Scientist: The target is an HTH gntR-type domain-containing protein, or possibly one domain of it: MVCGRRIHGPRPDEGRFVRAQRDKAVRTALREMGVSLDIVISNASSKPIYEQIVLQMKDAILSGELEEGALLPSIRSLAGDLRISVITTKRAYAELEAQGFIETVQGKGSFVAGGNTELLREERLRHIEELLGRAVQEAQGIGLGLDEVKDMLDAVSQSE

The starting design is a 93-residue minibinder: MSLEEEFREKMRDFLYEELKDLLEDLTEEEREIAYEEIDDFIDESLEIIKYSESEEEFREKLDEAQKLMNLDEDFSGLYDLFEEYFKRYKAQQ

Here is the predicted structure of the unmutated complex.
């Protein structure tokens, strides 16, 4: 034979099953804690901190990571988690609200806006075009042809 | 009143007016935190100015402090207060 192969697939799925259960539990716990925003603040960036927050929240909203109607963290909670000022955090939320990405309901909090689907659609299309442009630039940098990039897009779309 | 106390009051008055709408839109608890953050920024700014050798030196350090506090919109009046304090403090030394 043919090497002394494992007749069955990997070890009993205890390891894979346990990992899948842990991953699900982590996602559930994060969802139950309100909001799981992965915002990264850089003091080395040339952008003001409030703008870094605004851009990252817009990206999360436009990507669908934050769904319409999702409750955002309170000003105090986010400021504490990011270790930045309440003033900075409030400025970011005010800017997101001014741009129409969130709505604040006094006494209830701030939520991802659900109203202007035409504006959100235009912003999402612009975001998609930006991502594709970055992908094409990186592909050109390594000599990857356009047909290969199209094949990659097909593969990505099938993994939905 | 000492020079430092005079400028704390002036800087506080400026910042409270510039941030008035933001402060009014906060909850009472959040507003108390914001007041402490303003006072901490003022304290740090005065220390930076006292130990700076030149206006260029404290402007660089204050720009960094403002960025962390996100007070870098049109606060040109605040920089005028910083420059006045620097000149008067150094004249006392």

How does it sit?

Colleague: All the structures and binding changes here come from computation, not measurement. The binder's first two helices gather around target Ile87, which touches binder Leu19, Leu22, Ala34 and Ile38. Binder Glu37 hydrogen-bonds to the backbone of target Val86 and Ile87, and binder Glu29 forms a salt bridge with target Arg76. The end of helix 3 and the following loop reach target Thr88 and Tyr50. Each step mutates the best binder so far, the template.

Scientist: What do p.Ala34Phe in helix 2 and p.Lys67Ala in helix 3 do?

Colleague: The variant is predicted to bind far more weakly, with no reliable placement on the target. Ala34 sits against target Ile87, where a phenyl ring may not fit. Lys67 only grazes the target, so crowding is the likelier cause, though neither mutation is tested alone.

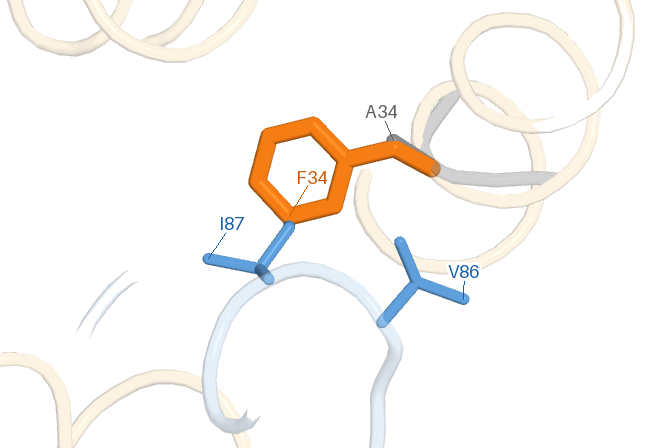
Binder p.Ala34Phe placed on the earlier pose near target Val86 and Ile87, with the old side chain gray, the new one orange and target residues blue. Dashes in these pictures mark polar contacts in a single prediction; the discussion ignores those that don't recur across predictions.

Scientist: And p.Glu37Ala with p.Lys67Pro?

Colleague: Predicted binding is greatly reduced, and no dependable complex emerges. Alanine cannot make Glu37's hydrogen bonds to the target backbone, while proline may distort helix 3. Either could be responsible.

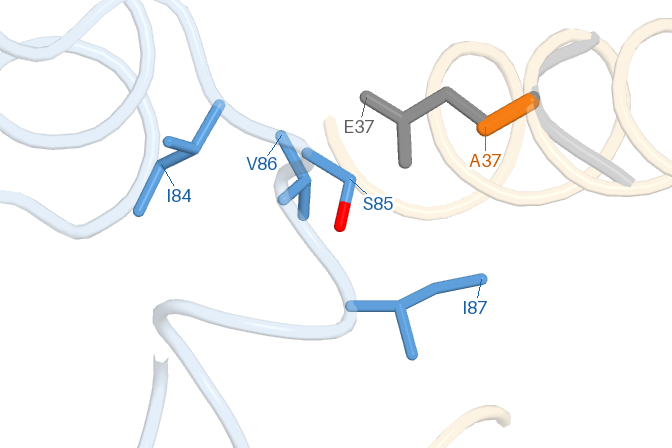
Binder p.Glu37Ala placed on the earlier pose beside target Ser85, Val86 and Ile87.

Scientist: How about p.Lys67Arg with p.Asn70Asp, in the loop after helix 3?

Colleague: Predicted binding is essentially unchanged, so the template stays. In a shifted pose, Asp70 keeps asparagine's contacts with target Tyr50 and Thr88 and adds hydrogen bonds involving target Ile49, Tyr50 and Arg91. Arg67 just brushes target Ile49. Extra hydrogen bonds need not pay, perhaps because a carboxylate must shed water to form them.

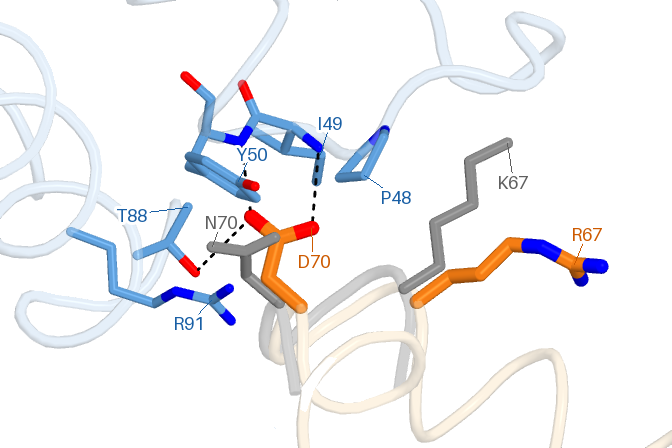
Binder p.Asn70Asp and p.Lys67Arg near target Ile49, Tyr50, Thr88 and Arg91.

Scientist: What happens with p.Leu22Met in helix 1 and p.Glu29His in helix 2?

Colleague: That pair scores below the template. Met22 still meets target Ile87 and Lys90 but lets go of Arg91. His29 touches target Arg76 without glutamate's salt bridge, and binder Glu37 loses its hydrogen bond to target Ile87. Lost packing and lost charge pairing could both contribute.

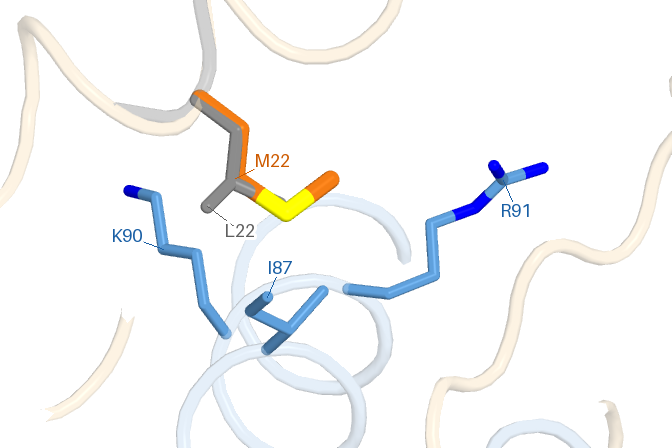
Binder p.Leu22Met beside target Ile87, Lys90 and Arg91.

Scientist: Take two loop mutations, p.Ser54Asp and p.Glu73Lys.

Colleague: They score about level with the template, which is retained. Position 54 has no lasting target contact with either residue, and Lys73 gives up only a faint touch on target Tyr50 and Arg91. These peripheral charges seem to matter little.

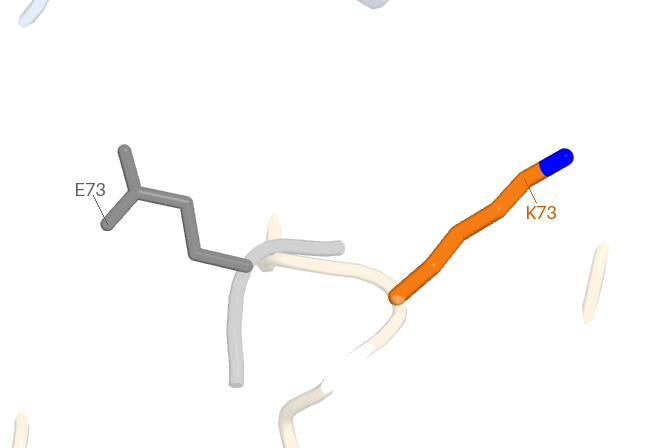
Binder p.Glu73Lys, with no target residue close enough to draw.

Scientist: Suppose p.Glu73Lys comes with p.Asn70Tyr.

Colleague: Predicted binding again stays about the same, as does the template. Tyr70 trades asparagine's packing on target Tyr50 and Thr88 for glancing contact with Ile87 and Thr88, while Lys73 stays clear. As the pose shifts, binder Met69's backbone gains a hydrogen bond to target Ser85 and binder Glu37 loses the one to target Ile87, changes that may offset each other.

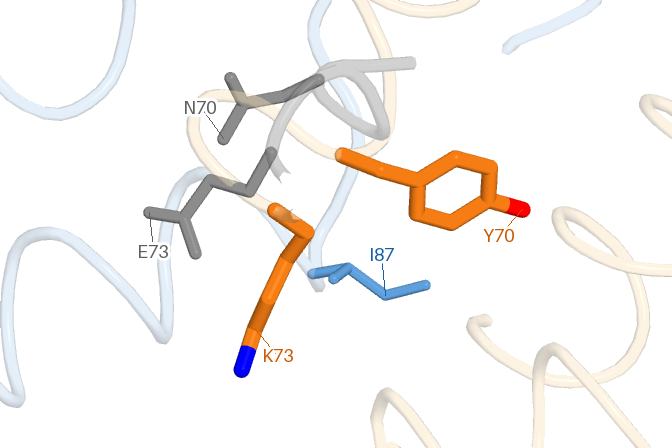
Binder p.Asn70Tyr and p.Glu73Lys, with target Ile87.

Scientist: What about p.Ile38Trp in helix 2 with p.Glu73Tyr?

Colleague: This is expected to be a weaker binder. Trp38 still rests on target Ile87, and Tyr73 skims target Arg91, but the pose moves. Binder Leu22 leaves target Lys90, binder Asn70 leaves target Tyr50, and binder Glu37 swaps its hydrogen bond from target Ile87 to Ser85. The bulky indole may be displacing its neighbors.

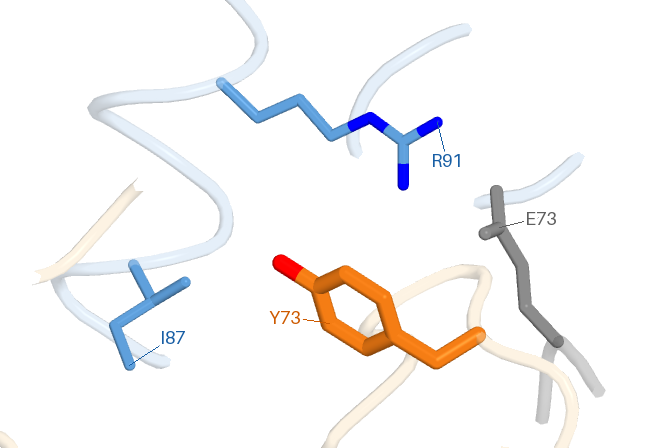
Binder p.Glu73Tyr, with target Ile87 and Arg91.

Scientist: And p.Leu22Arg together with p.Asn70Tyr?

Colleague: The combination is computed to be highly unfavorable, leaving the binder's position uncertain. Tyr70 is tolerated in an earlier step, so suspicion falls on Arg22. It puts a positive charge where leucine lies against target Ile87 and the positively charged Lys90 and Arg91.

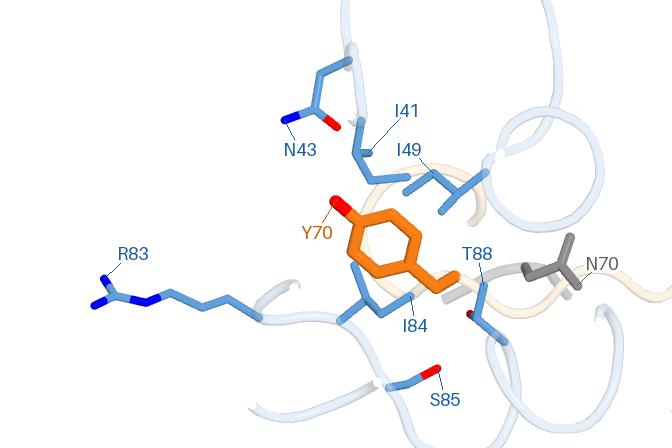
Binder p.Asn70Tyr placed on the earlier pose near target Ile49, Ile84, Ser85 and Thr88.

Scientist: How do p.Glu37Val and p.Asn70Val fare?

Colleague: They score far below the template and yield no convincing pose. Valine, like alanine, has nothing to accept hydrogen bonds from target Val86 and Ile87. Position 70 has accommodated quite different residues, so losing Glu37 is the more probable cause.

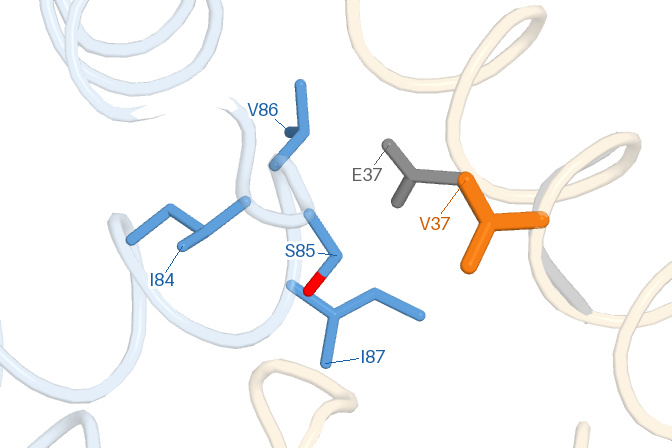
Binder p.Glu37Val placed on the earlier pose beside target Ser85, Val86 and Ile87.

Scientist: What comes of p.Glu64Leu and p.Lys67Arg, both in helix 3?

Colleague: This variant is predicted to bind more tightly and becomes the template. Glu64 has no stable target contact, whereas Leu64 lies against target Gln21. Arg67 replaces lysine's light touch with a hydrogen bond to the backbone of target Ser45. The pose shifts, costing binder Glu37 its bond to target Ile87. Arg67 brought no gain alongside Asp70, so Leu64 may help position it.

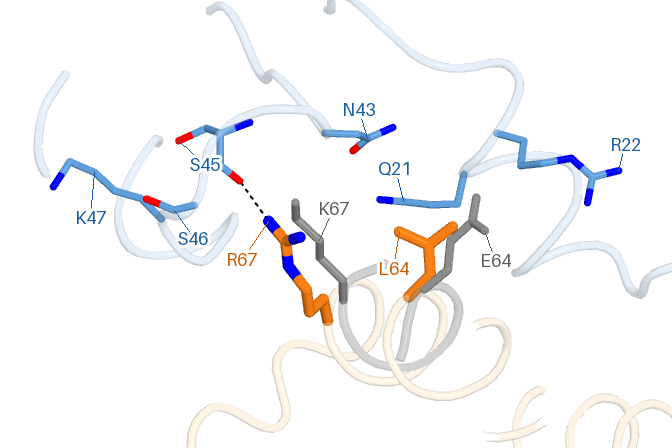
Binder p.Lys67Arg and p.Glu64Leu near target Gln21, Asn43, Ser45 and Lys47.

Scientist: On that template, what do p.Ala34Arg and p.Glu36Asp do to helix 2?

Colleague: The result is expected to be a much weaker binder, without a trustworthy pose. Glu36 makes no persistent target contact, but Ala34 faces target Ile87. Arginine, like phenylalanine, is probably too big there.

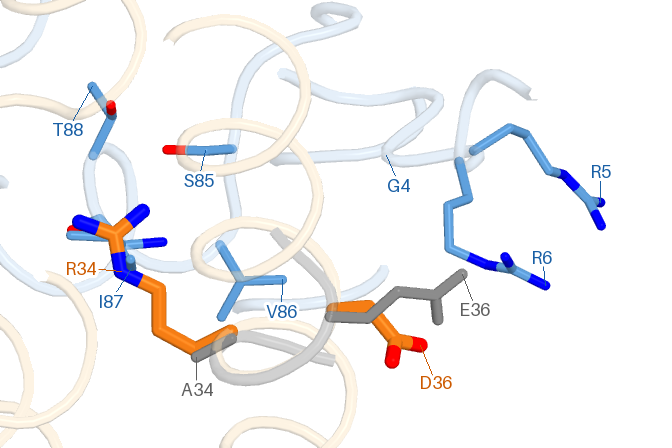
Binder p.Ala34Arg and p.Glu36Asp placed on the earlier pose near target Arg5, Arg6, Val86 and Ile87.

Scientist: And p.Glu37Ala with p.Ile48Val, in the same helix?

Colleague: Predicted binding is sharply reduced, and the pose cannot be pinned down. Ile48 hardly reaches target Val18 and valine is a mild change, while Ala37 forfeits the hydrogen bond to target Val86. With no proline involved this time, the case for Glu37 strengthens.

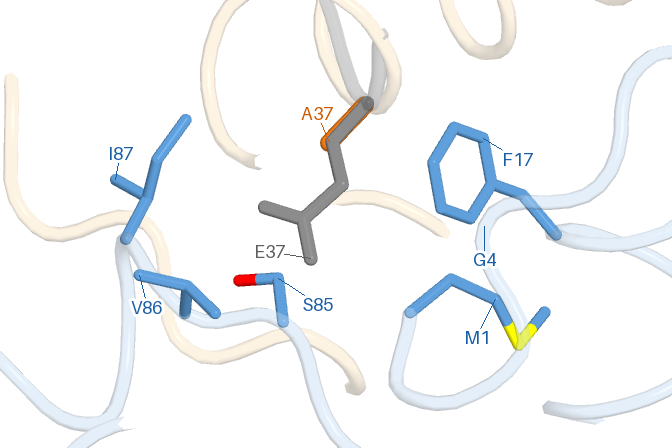
Binder p.Glu37Ala placed on the earlier pose near target Phe17, Ser85, Val86 and Ile87.

Scientist: What about p.Leu22Ile with p.Leu26Met, in the loop after helix 1?

Colleague: Predicted binding is improved, and both join the template. Ile22 keeps leucine's contacts with target Ile87, Lys90 and Arg91. Leu26 touches only target Lys90 at this stage, while the longer, flexible Met26 also covers Val86 and Ile87, which plausibly explains the gain. Binder Asp25's backbone adds a hydrogen bond to target Lys90, and binder Glu47 meets target Pro12, though binder Glu29 stops packing against target Arg76.

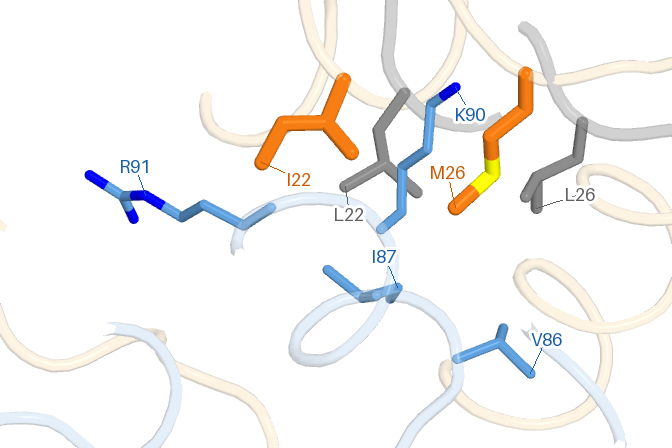
Binder p.Leu22Ile and p.Leu26Met with target Val86, Ile87, Lys90 and Arg91.

Scientist: How do p.Phe58Tyr and p.Asp63Tyr in helix 3 turn out?

Colleague: They score above the template and are carried forward. Neither position holds onto the target before or after, so direct contacts don't explain it. The pose shifts: binder Glu37 and the backbone of binder Leu68 gain hydrogen bonds to target Ser85, while contacts with target Pro12 and Tyr50 are lost. The effect may be indirect, through how helix 3 sits.

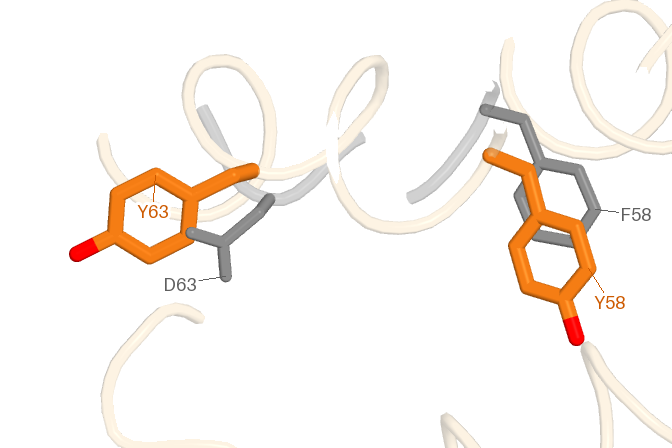
Binder p.Asp63Tyr and p.Phe58Tyr, with no target residue close enough to draw.

Scientist: Consider p.Glu30Lys in helix 2 and p.Lys61Met in helix 3.

Colleague: The variant is predicted to bind much more weakly, with no credible docking. Lys61 is off the interface, whereas Glu30 lies against target Ile75. Reversing its charge near target Arg76 and Lys90 could well cause repulsion.

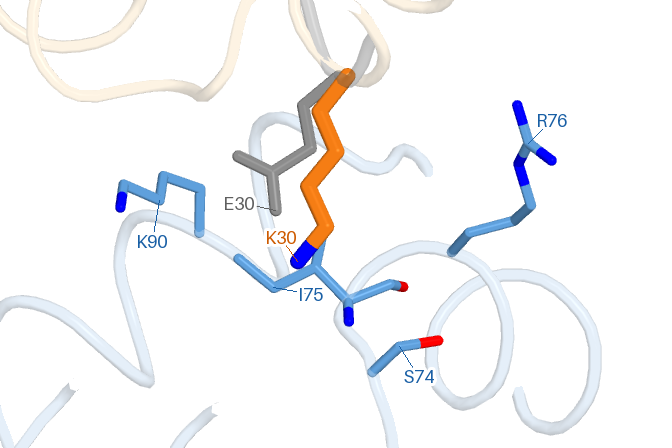
Binder p.Glu30Lys placed on the earlier pose near target Ile75, Arg76 and Lys90.

Scientist: And p.Met26Asp with p.Met69Asn, at the end of helix 3?

Colleague: These are computed to be strongly unfavorable, and no reliable pose remains. Met26 covers target Val86, Ile87 and Lys90, and Met69 leans on target Phe17. Short polar side chains are poor partners for such greasy surfaces, though the two effects cannot be separated.

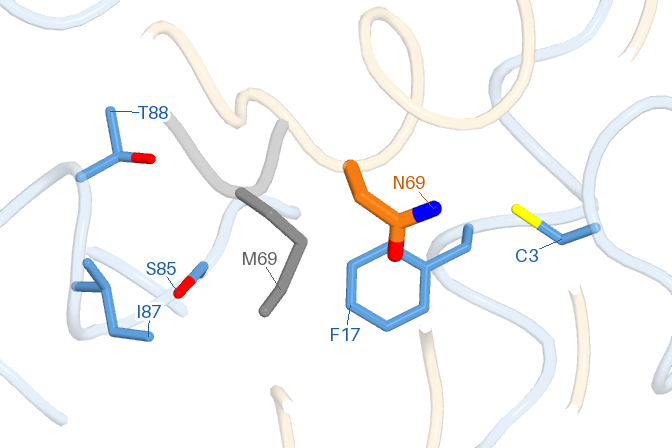
Binder p.Met69Asn placed on the earlier pose near target Phe17, Ser85 and Thr88.

Scientist: What do p.Ile22Val and p.Ile48Lys do?

Colleague: Predicted binding is reduced. The shorter Val22 keeps target Ile87 and Lys90 but misses Arg91, as methionine does. Lys48 abandons the packing that Ile48 now makes on target Val2. The pose moves and binder Glu37 loses its bond to target Ser85, so several losses may add up.

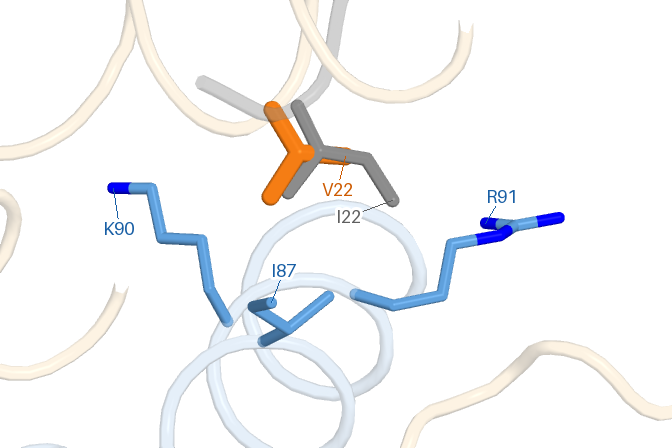
Binder p.Ile22Val beside target Ile87, Lys90 and Arg91.

Scientist: Which design comes out best overall?

Colleague: The one carrying p.Leu22Ile, p.Leu26Met, p.Phe58Tyr, p.Asp63Tyr, p.Glu64Leu and p.Lys67Arg. It is predicted to bind far more tightly than the start, with a confidently modelled interface.

Its sequence is: MSLEEEFREKMRDFLYEELKDILEDMTEEEREIAYEEIDDFIDESLEIIKYSESEEEYREKLYLAQRLMNLDEDFSGLYDLFEEYFKRYKAQQ

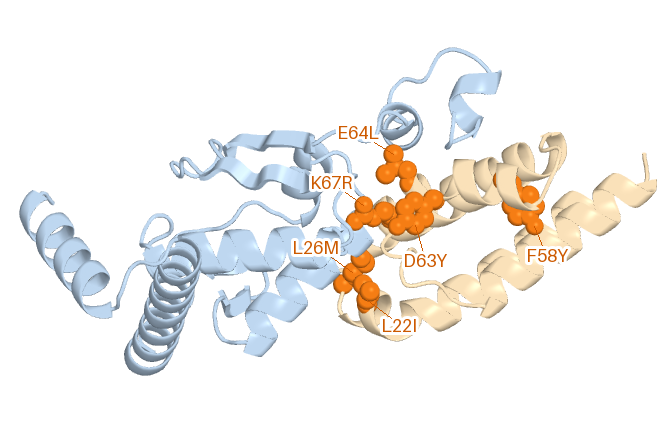
The final complex, with the target pale blue, the binder pale orange and side chains that differ from the start as orange spheres.

Scientist: So what does this target want from a binder?

Colleague: The predictions favor a snug hydrophobic surround for target Ile87: binder Leu19, Ile22, Met26 and Ile38, with a small alanine at 34. Position 22 does best with isoleucine or leucine, which also reach target Arg91. Binder Glu37 appears to anchor the fit through hydrogen bonds to target Ser85 and the Val86 backbone. Acidic residues suit the basic rim, with binder Asp25 paired to target Lys90, binder Glu29 to target Arg76, and binder Glu30 nearby.

On helix 3, they favor Leu64 against target Ala20, Gln21 and Asn43, Arg67 bonding to the backbone of target Asn43, Ser45 and Lys47, and nonpolar Leu68 and Met69 on target Phe17. Binder positions 54, 70 and 73 look more forgiving.

Since the mutations come in pairs, single-residue lessons remain inferences. Still, the predictions argue against bulk at binder positions 34 and 38, positive charge at 22 and 30, polar replacements at 26, 48 and 69, and giving up Glu37.